User: What is the target?

Model: It is the Nudix hydrolase domain of RNA pyrophosphohydrolase from Polaromonas naphthalenivorans. The site spans hydrophobic strands, nearby helices and loops bearing charged side chains.

User: Here are the sequences.

Target: GFRPNVGIILLNQRSQVFWGKRIRTHSWQFPQGGIDRGENPEQAMFRELHEEVGLHPQHVQVLARTRDWLRYEVPDRFIRRDARGHYKGQKQIWFLLQLVGHDWDLNLRATNHPEFDAWRWNDYWVPLDVVVEFKRGVYEMALT

Starting 70-residue minibinder: MLTEEEKERMERVFKRAKELLEDPDLDEDDRFEIKMLMLVAALAYAYQNGEIKTPESFDKYVKAVNELIQ

A model of the two together, with the target as the first chain:
Amino acid sequence: GFRPNVGIILLNQRSQVFWGKRIRTHSWQFPQGGIDRGENPEQAMFRELHEEVGLHPQHVQVLARTRDWLRYEVPDRFIRRDARGHYKGQKQIWFLLQLVGHDWDLNLRATNHPEFDAWRWNDYWVPLDVVVEFKRGVYEMALT
Amino acid sequence: MLTEEEKERMERVFKRAKELLEDPDLDEDDRFEIKMLMLVAALAYAYQNGEIKTPESFDKYVKAVNELIQ
Repeated sequence: GFRPNVGIILLNQRSQVFWGKRIRTHSWQFPQGGIDRGENPEQAMFRELHEEVGLHPQHVQVLARTRDWLRYEVPDRFIRRDARGHYKGQKQIWFLLQLVGHDWDLNLRATNHPEFDAWRWNDYWVPLDVVVEFKRGVYEMALT
Repeated sequence: MLTEEEKERMERVFKRAKELLEDPDLDEDDRFEIKMLMLVAALAYAYQNGEIKTPESFDKYVKAVNELIQ
């Protein structure tokens, strides 16, 4: 099967996207997490929003969400496994949110299990551009 | 609304990302990360460009992007 997840695209009023640095790494990500048993996707989204970004429902406006699952398959080597605890990939419901609160409402330490230790706003294309350019550099070994 | 410079930048970044996804040596964690970043960028772009007006239009964009990144 596919592991059910929600993803969050959090925009500010300047059309910039939230990007968080995973605690004790150099890896930056968008807020996301698994859907717990008994939750619907919206419930999971607000739980993850609070756990990872410290925001509550009054701080955001839900602009849109996907109606159906977006599935991301794992490599072919995982096909046709025992279904108990074994996933072919991940499936996501994406939420597009806009911050209607303030930057000071963000709190990466809202719980005692933080996911991020830094955050910033980026133009929405920047996270993709940064990661793609980094990966291309690793392959090509820039010689200067 | 987006400027022509922003549209051209998005096209360039997407082209580079898609080229990287076509590399058979790209490991699967990087492949997943790039696909997720492409999806987020595309959805934010569509919203800023006024393309997302209904739940149906949002789903349409998401499906199109997901097919592109497969």

Model: The complexes are modeled, so every structure and binding outcome here is a prediction, not a measurement. Each candidate mutates the binder and is compared with the best design so far.

User: What does p.Ala41Ile do? This helix 2 alanine only grazes target Tyr124 and Leu128.

Model: Predicted binding is weaker. Isoleucine reaches both, plus Trp125, but binder Leu39 and Val40 lose target Trp94. The extra bulk may displace the helix.

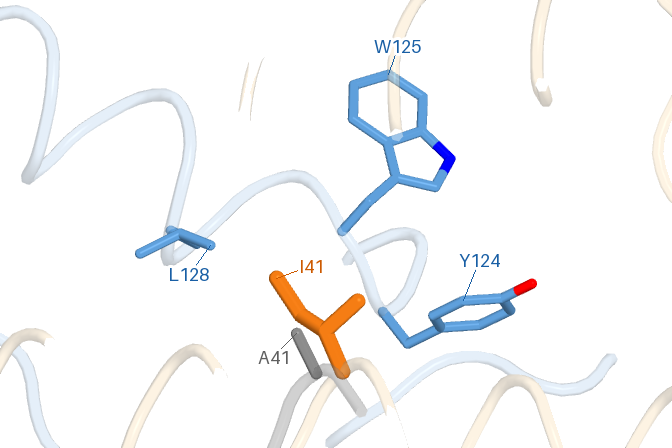
The p.Ala41Ile mutation beside target Tyr124, Trp125 and Leu128, with the old side chain gray, the new orange and target residues blue. In every panel, a dashed line is a polar contact in that particular model; only those that persist from model to model count as bonds in the text.

User: And p.Ala17Asn with p.Val40Leu? Ala17, in helix 1, skims target Leu128 and Val132; Val40, in helix 2, meets Ile9, Phe30 and Trp94.

Model: The calculation strongly disfavors them. Asn17 presses a polar group against Leu128 and Val132, while Leu40 keeps Phe30 but trades Ile9 and Trp94 for Val17. Either could spoil the hydrophobic fit.

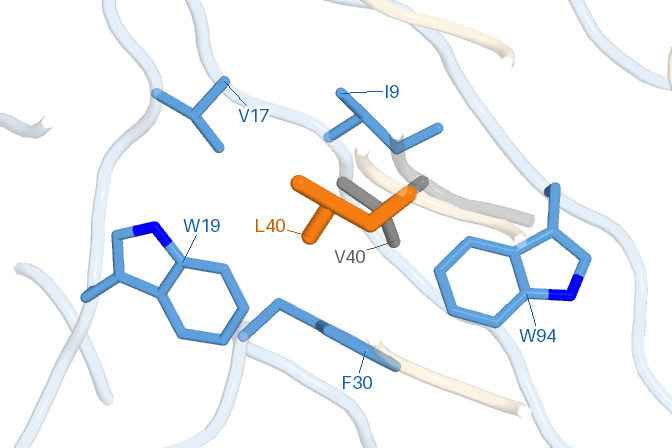
The p.Val40Leu mutation among target Ile9, Val17, Trp19, Phe30 and Trp94.

User: What about p.Asp59Phe in helix 3? The aspartate salt-bridges target Arg67 and hydrogen-bonds to its backbone.

Model: This candidate is less likely to bind, by the model. Phenylalanine lies against Thr66, Arg67 and Asp68 but forms neither bond, suggesting this loop prefers a polar partner.

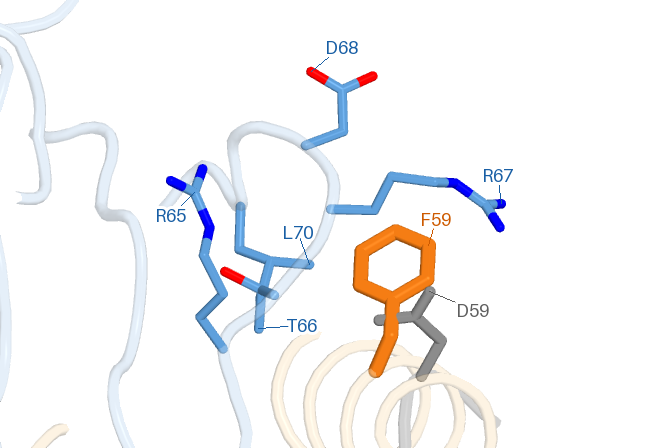
The p.Asp59Phe mutation near target Thr66, Arg67 and Asp68.

User: Glu33, in helix 2, hardly reaches target Trp28, Val131 and Lys135. How does p.Glu33Leu fare?

Model: Predicted binding is about the same. Leucine gains Val131, while binder Met36 loses target Tyr72, perhaps an even exchange. The starting design stays.

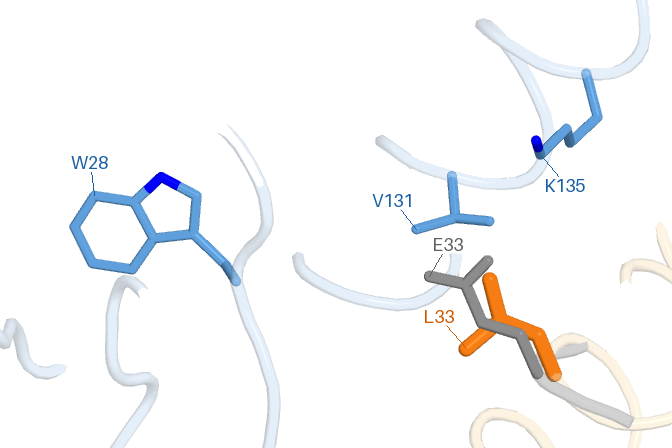
The p.Glu33Leu mutation near target Trp28, Val131 and Lys135.

User: Next are p.Tyr45Leu and p.Tyr47Asn, in helix 2. Tyr45 touches target Tyr124; Tyr47 touches Leu11, Leu63 and Leu96.

Model: The calculation has no real preference. Leu45 keeps Tyr124, and Asn47 keeps Leu11 and Leu96, so neither ring seems essential.

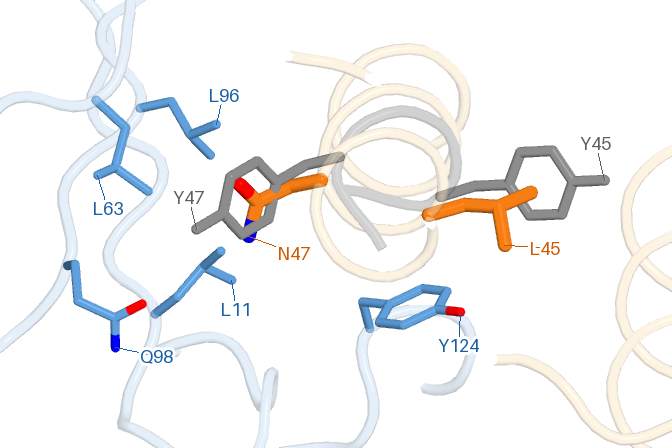
The p.Tyr45Leu and p.Tyr47Asn mutations with target Leu11, Leu63, Leu96 and Tyr124.

User: What of p.Arg16Phe, p.Leu39Met and p.Asp59Ala? Arg16, in helix 1, bridges to target Glu133 and lies against Arg136. Leu39, in helix 2, meets Trp94, and Asp59 holds Arg67.

Model: Predicted binding is much weaker. Phe16 keeps only Arg136, Met39 slips from Trp94, and Ala59 touches Arg67 without bonding. Lost polar bonds and looser packing could both contribute.

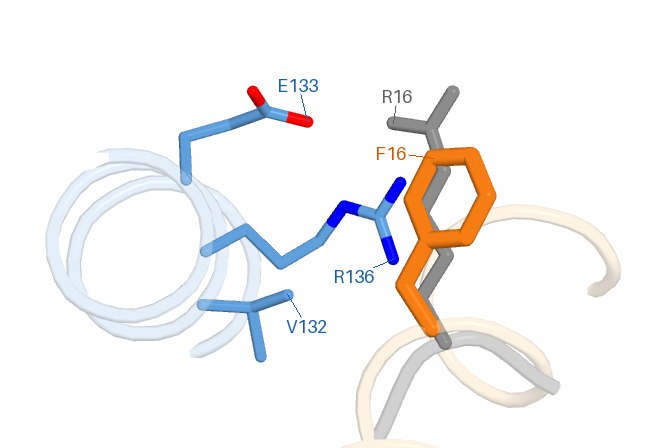
The p.Arg16Phe mutation beside target Val132, Glu133 and Arg136.

User: And p.Arg9Lys, where helix 1 rests on target Trp125?

Model: Predicted binding holds steady. Lysine keeps Trp125 and adds a salt bridge to Asp129, which may be worth little in competition with water.

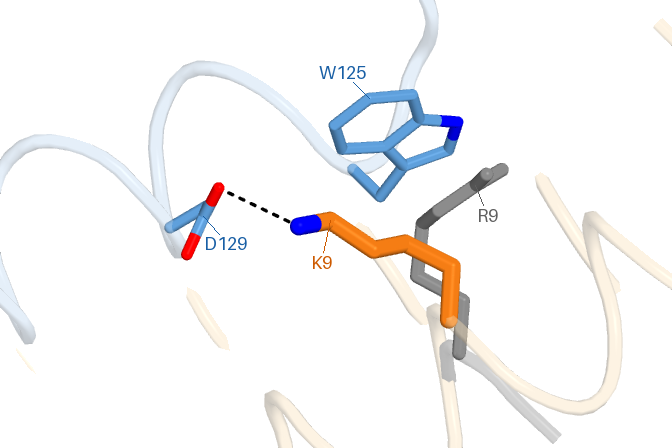
The p.Arg9Lys mutation near target Trp125 and Asp129.

User: Consider p.Arg9Phe, p.Arg16Lys, p.Phe32Arg and p.Tyr45Arg. The old residues meet target Trp125, Glu133 and Arg136, Tyr72, and Tyr124, respectively.

Model: This candidate is far less likely to bind, by the model. It cannot be placed reliably on the target, so contacts offer no explanation and no single mutation can be blamed.

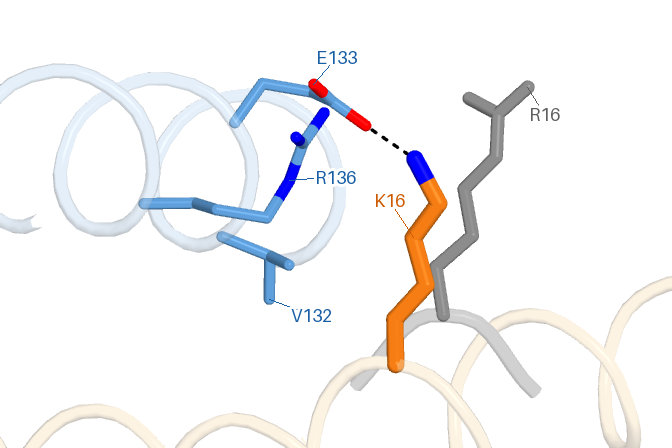
The p.Arg16Lys mutation with target Val132, Glu133 and Arg136.

User: How about p.Asp29Glu in helix 2 with p.Pro55Ser in helix 3? Asp29 has no lasting target contact, and Pro55 brushes Arg67.

Model: The calculation favors the pair, which is carried forward. Glu29 salt-bridges target Arg77, plausibly through its longer reach. Ser55 touches Ala64 and hydrogen-bonds to the Arg65 backbone. Either or both may help.

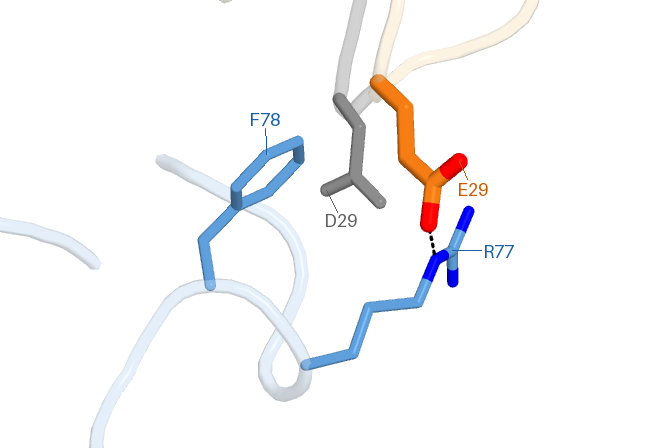
The p.Asp29Glu mutation beside target Arg77 and Phe78.

User: What about p.Tyr45Phe with p.Asp59Ser? Tyr45 meets target Tyr124; Asp59 now touches Thr66 and Arg67, bonding to the latter's backbone.

Model: Predicted binding is essentially unchanged, so neither is kept. Phe45 retains Tyr124 and Ser59 retains the backbone bond, which may matter more than the charge.

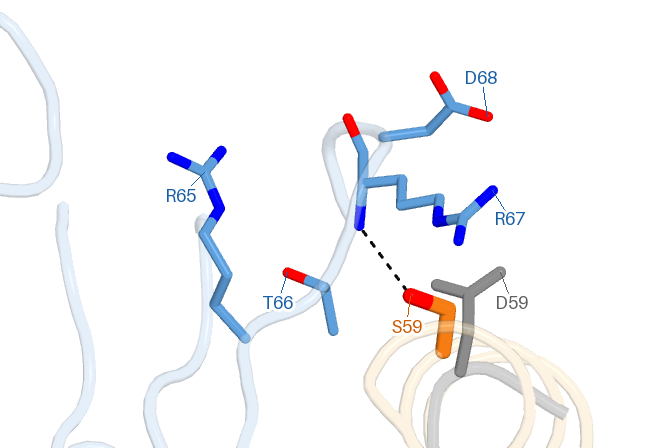
The p.Asp59Ser mutation near target Thr66, Arg67 and Asp68.

User: Ala41 now rests against target Leu128. What does p.Ala41Ser do?

Model: It is about as likely to bind, by the model. Serine exchanges that contact for a hydrogen bond to the Tyr124 backbone. Given the isoleucine result, small size seems to be what counts.

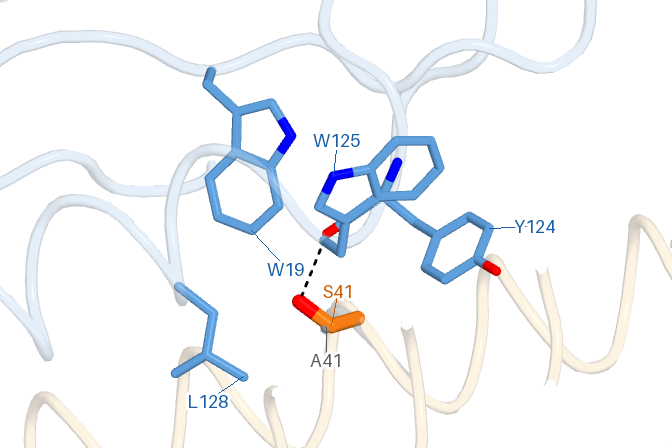
The p.Ala41Ser mutation near target Tyr124, Trp125 and Leu128.

User: And p.Val13Ile, p.Tyr47His and p.Gln48Ala? Val13, in helix 1, touches target Leu128 and Asp129. In helix 2, Tyr47 meets Leu11, Leu63 and Leu96, and Gln48 meets Ser15 and Tyr124.

Model: Predicted binding is stronger, and all three are kept. Ile13 adds Trp125, His47 retains the leucines, and Ala48 largely withdraws. Binder Glu56 also bridges to target Arg67. Fuller hydrophobic packing at position 13 may help, though it isn't isolated.

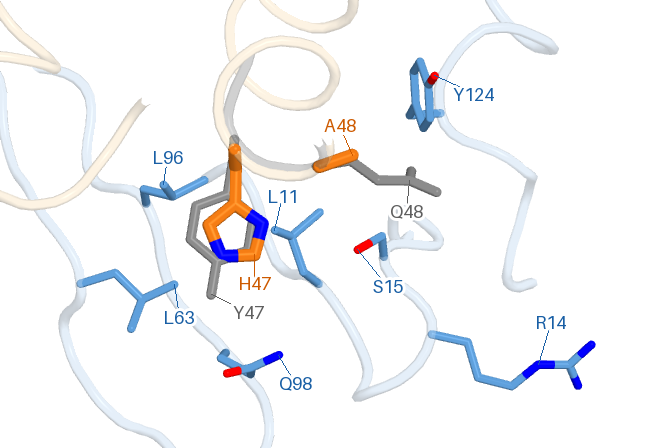
The p.Tyr47His and p.Gln48Ala mutations with target Leu11, Ser15, Leu63, Leu96 and Tyr124.

User: What about p.Arg16Lys with p.Glu28Tyr? Arg16 bridges to target Glu133 beside Arg136; Glu28, in helix 2, touches Pro75.

Model: The calculation is indifferent, so neither stays. Lys16 preserves the bridge. Tyr28 lies along Glu73, Val74 and Pro75, bonding to the Glu73 backbone, but binder Glu19 and Glu29 lose their salt bridges, possibly cancelling the gain.

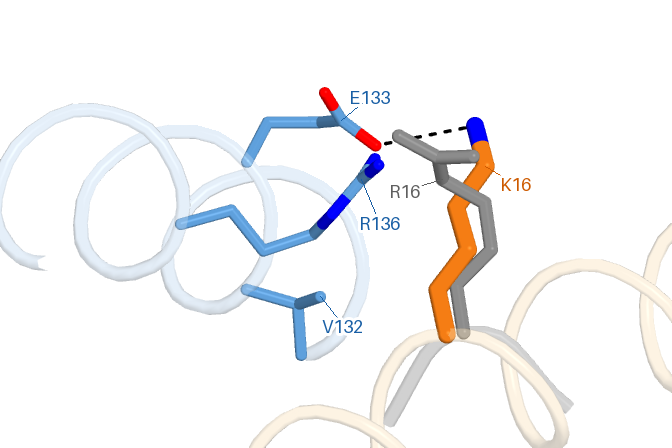
The p.Arg16Lys mutation beside target Val132, Glu133 and Arg136.

User: And p.Val40Leu with p.His47Phe? Val40 meets target Ile9, Phe30 and Trp94; His47 meets Leu11, Leu63 and Leu96.

Model: The pair is heavily disfavored by the calculation. Both keep their partners, and a few losses elsewhere don't clearly explain the drop. Leu40 appears in two much weaker predictions, so crowding is plausible, but it is never tested alone.

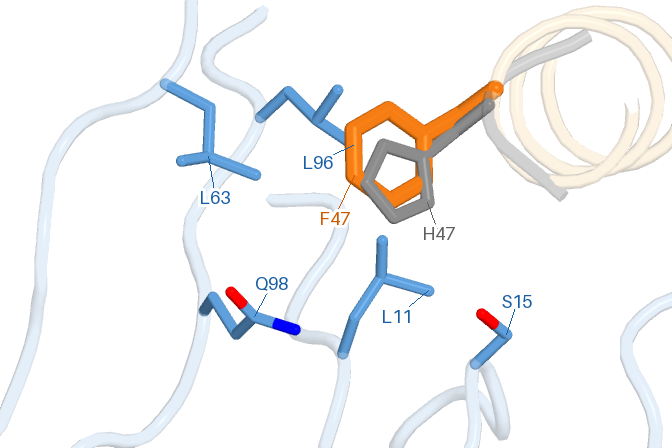
The p.His47Phe mutation near target Leu11, Leu63 and Leu96.

User: Phe58, in helix 3, contacts target Ala64, Arg65, Thr66, Trp94 and Leu96. What happens with p.Phe58Tyr?

Model: Predicted binding hardly moves, and phenylalanine stays. Tyrosine hydrogen-bonds to the Trp94 backbone, but binder Ser55 and Glu56 lose their polar bonds, which may offset that.

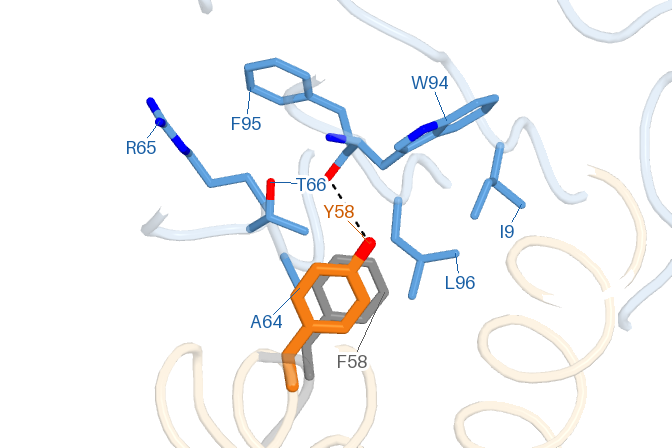
The p.Phe58Tyr mutation among target Ala64, Arg65, Thr66, Trp94 and Leu96.

User: How about p.Asn66His? This helix 3 asparagine touches target Leu70.

Model: The candidate is more likely to bind, by the model, and becomes the best design so far. Histidine keeps Leu70, adds Tyr72 and hydrogen-bonds to the Arg71 backbone. A polar ring probably suits this strand by packing and bonding at once.

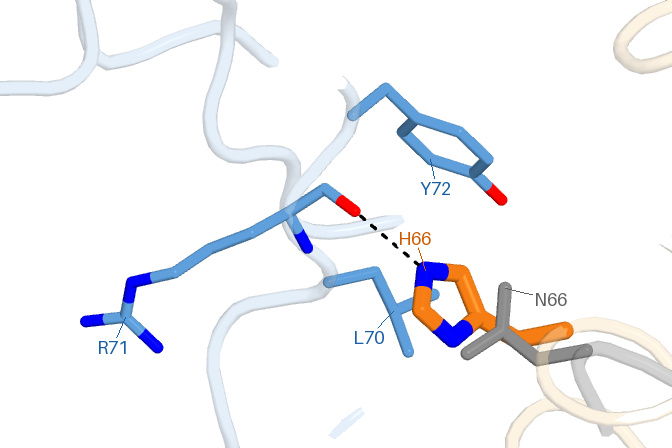
The p.Asn66His mutation beside target Leu70, Arg71 and Tyr72.

User: What of p.Leu2Ala, p.Glu19Asp, p.Asp23Asn and p.Asp59Gln? Loop residues Leu2 and Asp23 skim target Tyr124 and Tyr139, respectively. Glu19, in helix 1, bridges to Arg136. Asp59 touches Thr66 and bonds to the Arg67 backbone, near negatively charged Asp68.

Model: Predicted binding is stronger, and all are kept. Ala2 has no stable contact, Asp19 loses the bridge, and Asn23 reaches Met141. Gln59 keeps its backbone bond and adds bonds to Asp68's backbone and side chain. Replacing repulsion with hydrogen bonding is a plausible cause, though not isolated.

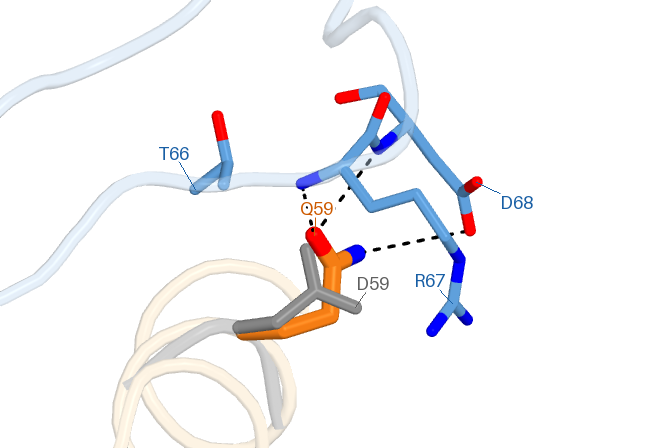
The p.Asp59Gln mutation beside target Thr66, Arg67 and Asp68.

User: Which design is best overall?

Model: That last candidate, with far stronger predicted binding than the start and a confidently modeled interface. It carries p.Leu2Ala, p.Val13Ile, p.Glu19Asp, p.Asp23Asn, p.Asp29Glu, p.Tyr47His, p.Gln48Ala, p.Pro55Ser, p.Asp59Gln and p.Asn66His.

Final sequence: MATEEEKERMERIFKRAKDLLENPDLDEEDRFEIKMLMLVAALAYAHANGEIKTSESFQKYVKAVHELIQ

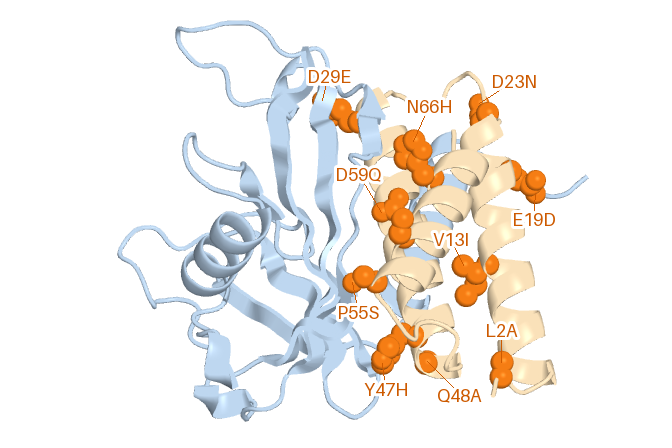
The final complex, with the target pale blue, the binder pale orange and side chains that differ from the start as orange spheres.

User: So what does this target want from a binder?

Model: The predictions favor a close-fitting hydrophobic center. Binder Ile13, Phe14 and Leu37 cover target Leu128, Val40 meets Ile9, Phe30 and Trp94, and aromatic Phe58 lies against Trp94 and Leu96. Binder position 41 does best small, while position 45 tolerates leucine or phenylalanine.

Around that center, they favor polar partners: a positive residue at binder position 16 for target Glu133, glutamate at 29 for Arg77, and hydrogen bonds from Ser55, Gln59 and His66 to the target backbone between Arg65 and Arg71. Of these, only His66 is isolated as a gain.

The calculation disfavors isoleucine at binder position 41, phenylalanine at 59 and, less certainly, leucine at 40, so avoid extra bulk in the center and losing the backbone bond at 59.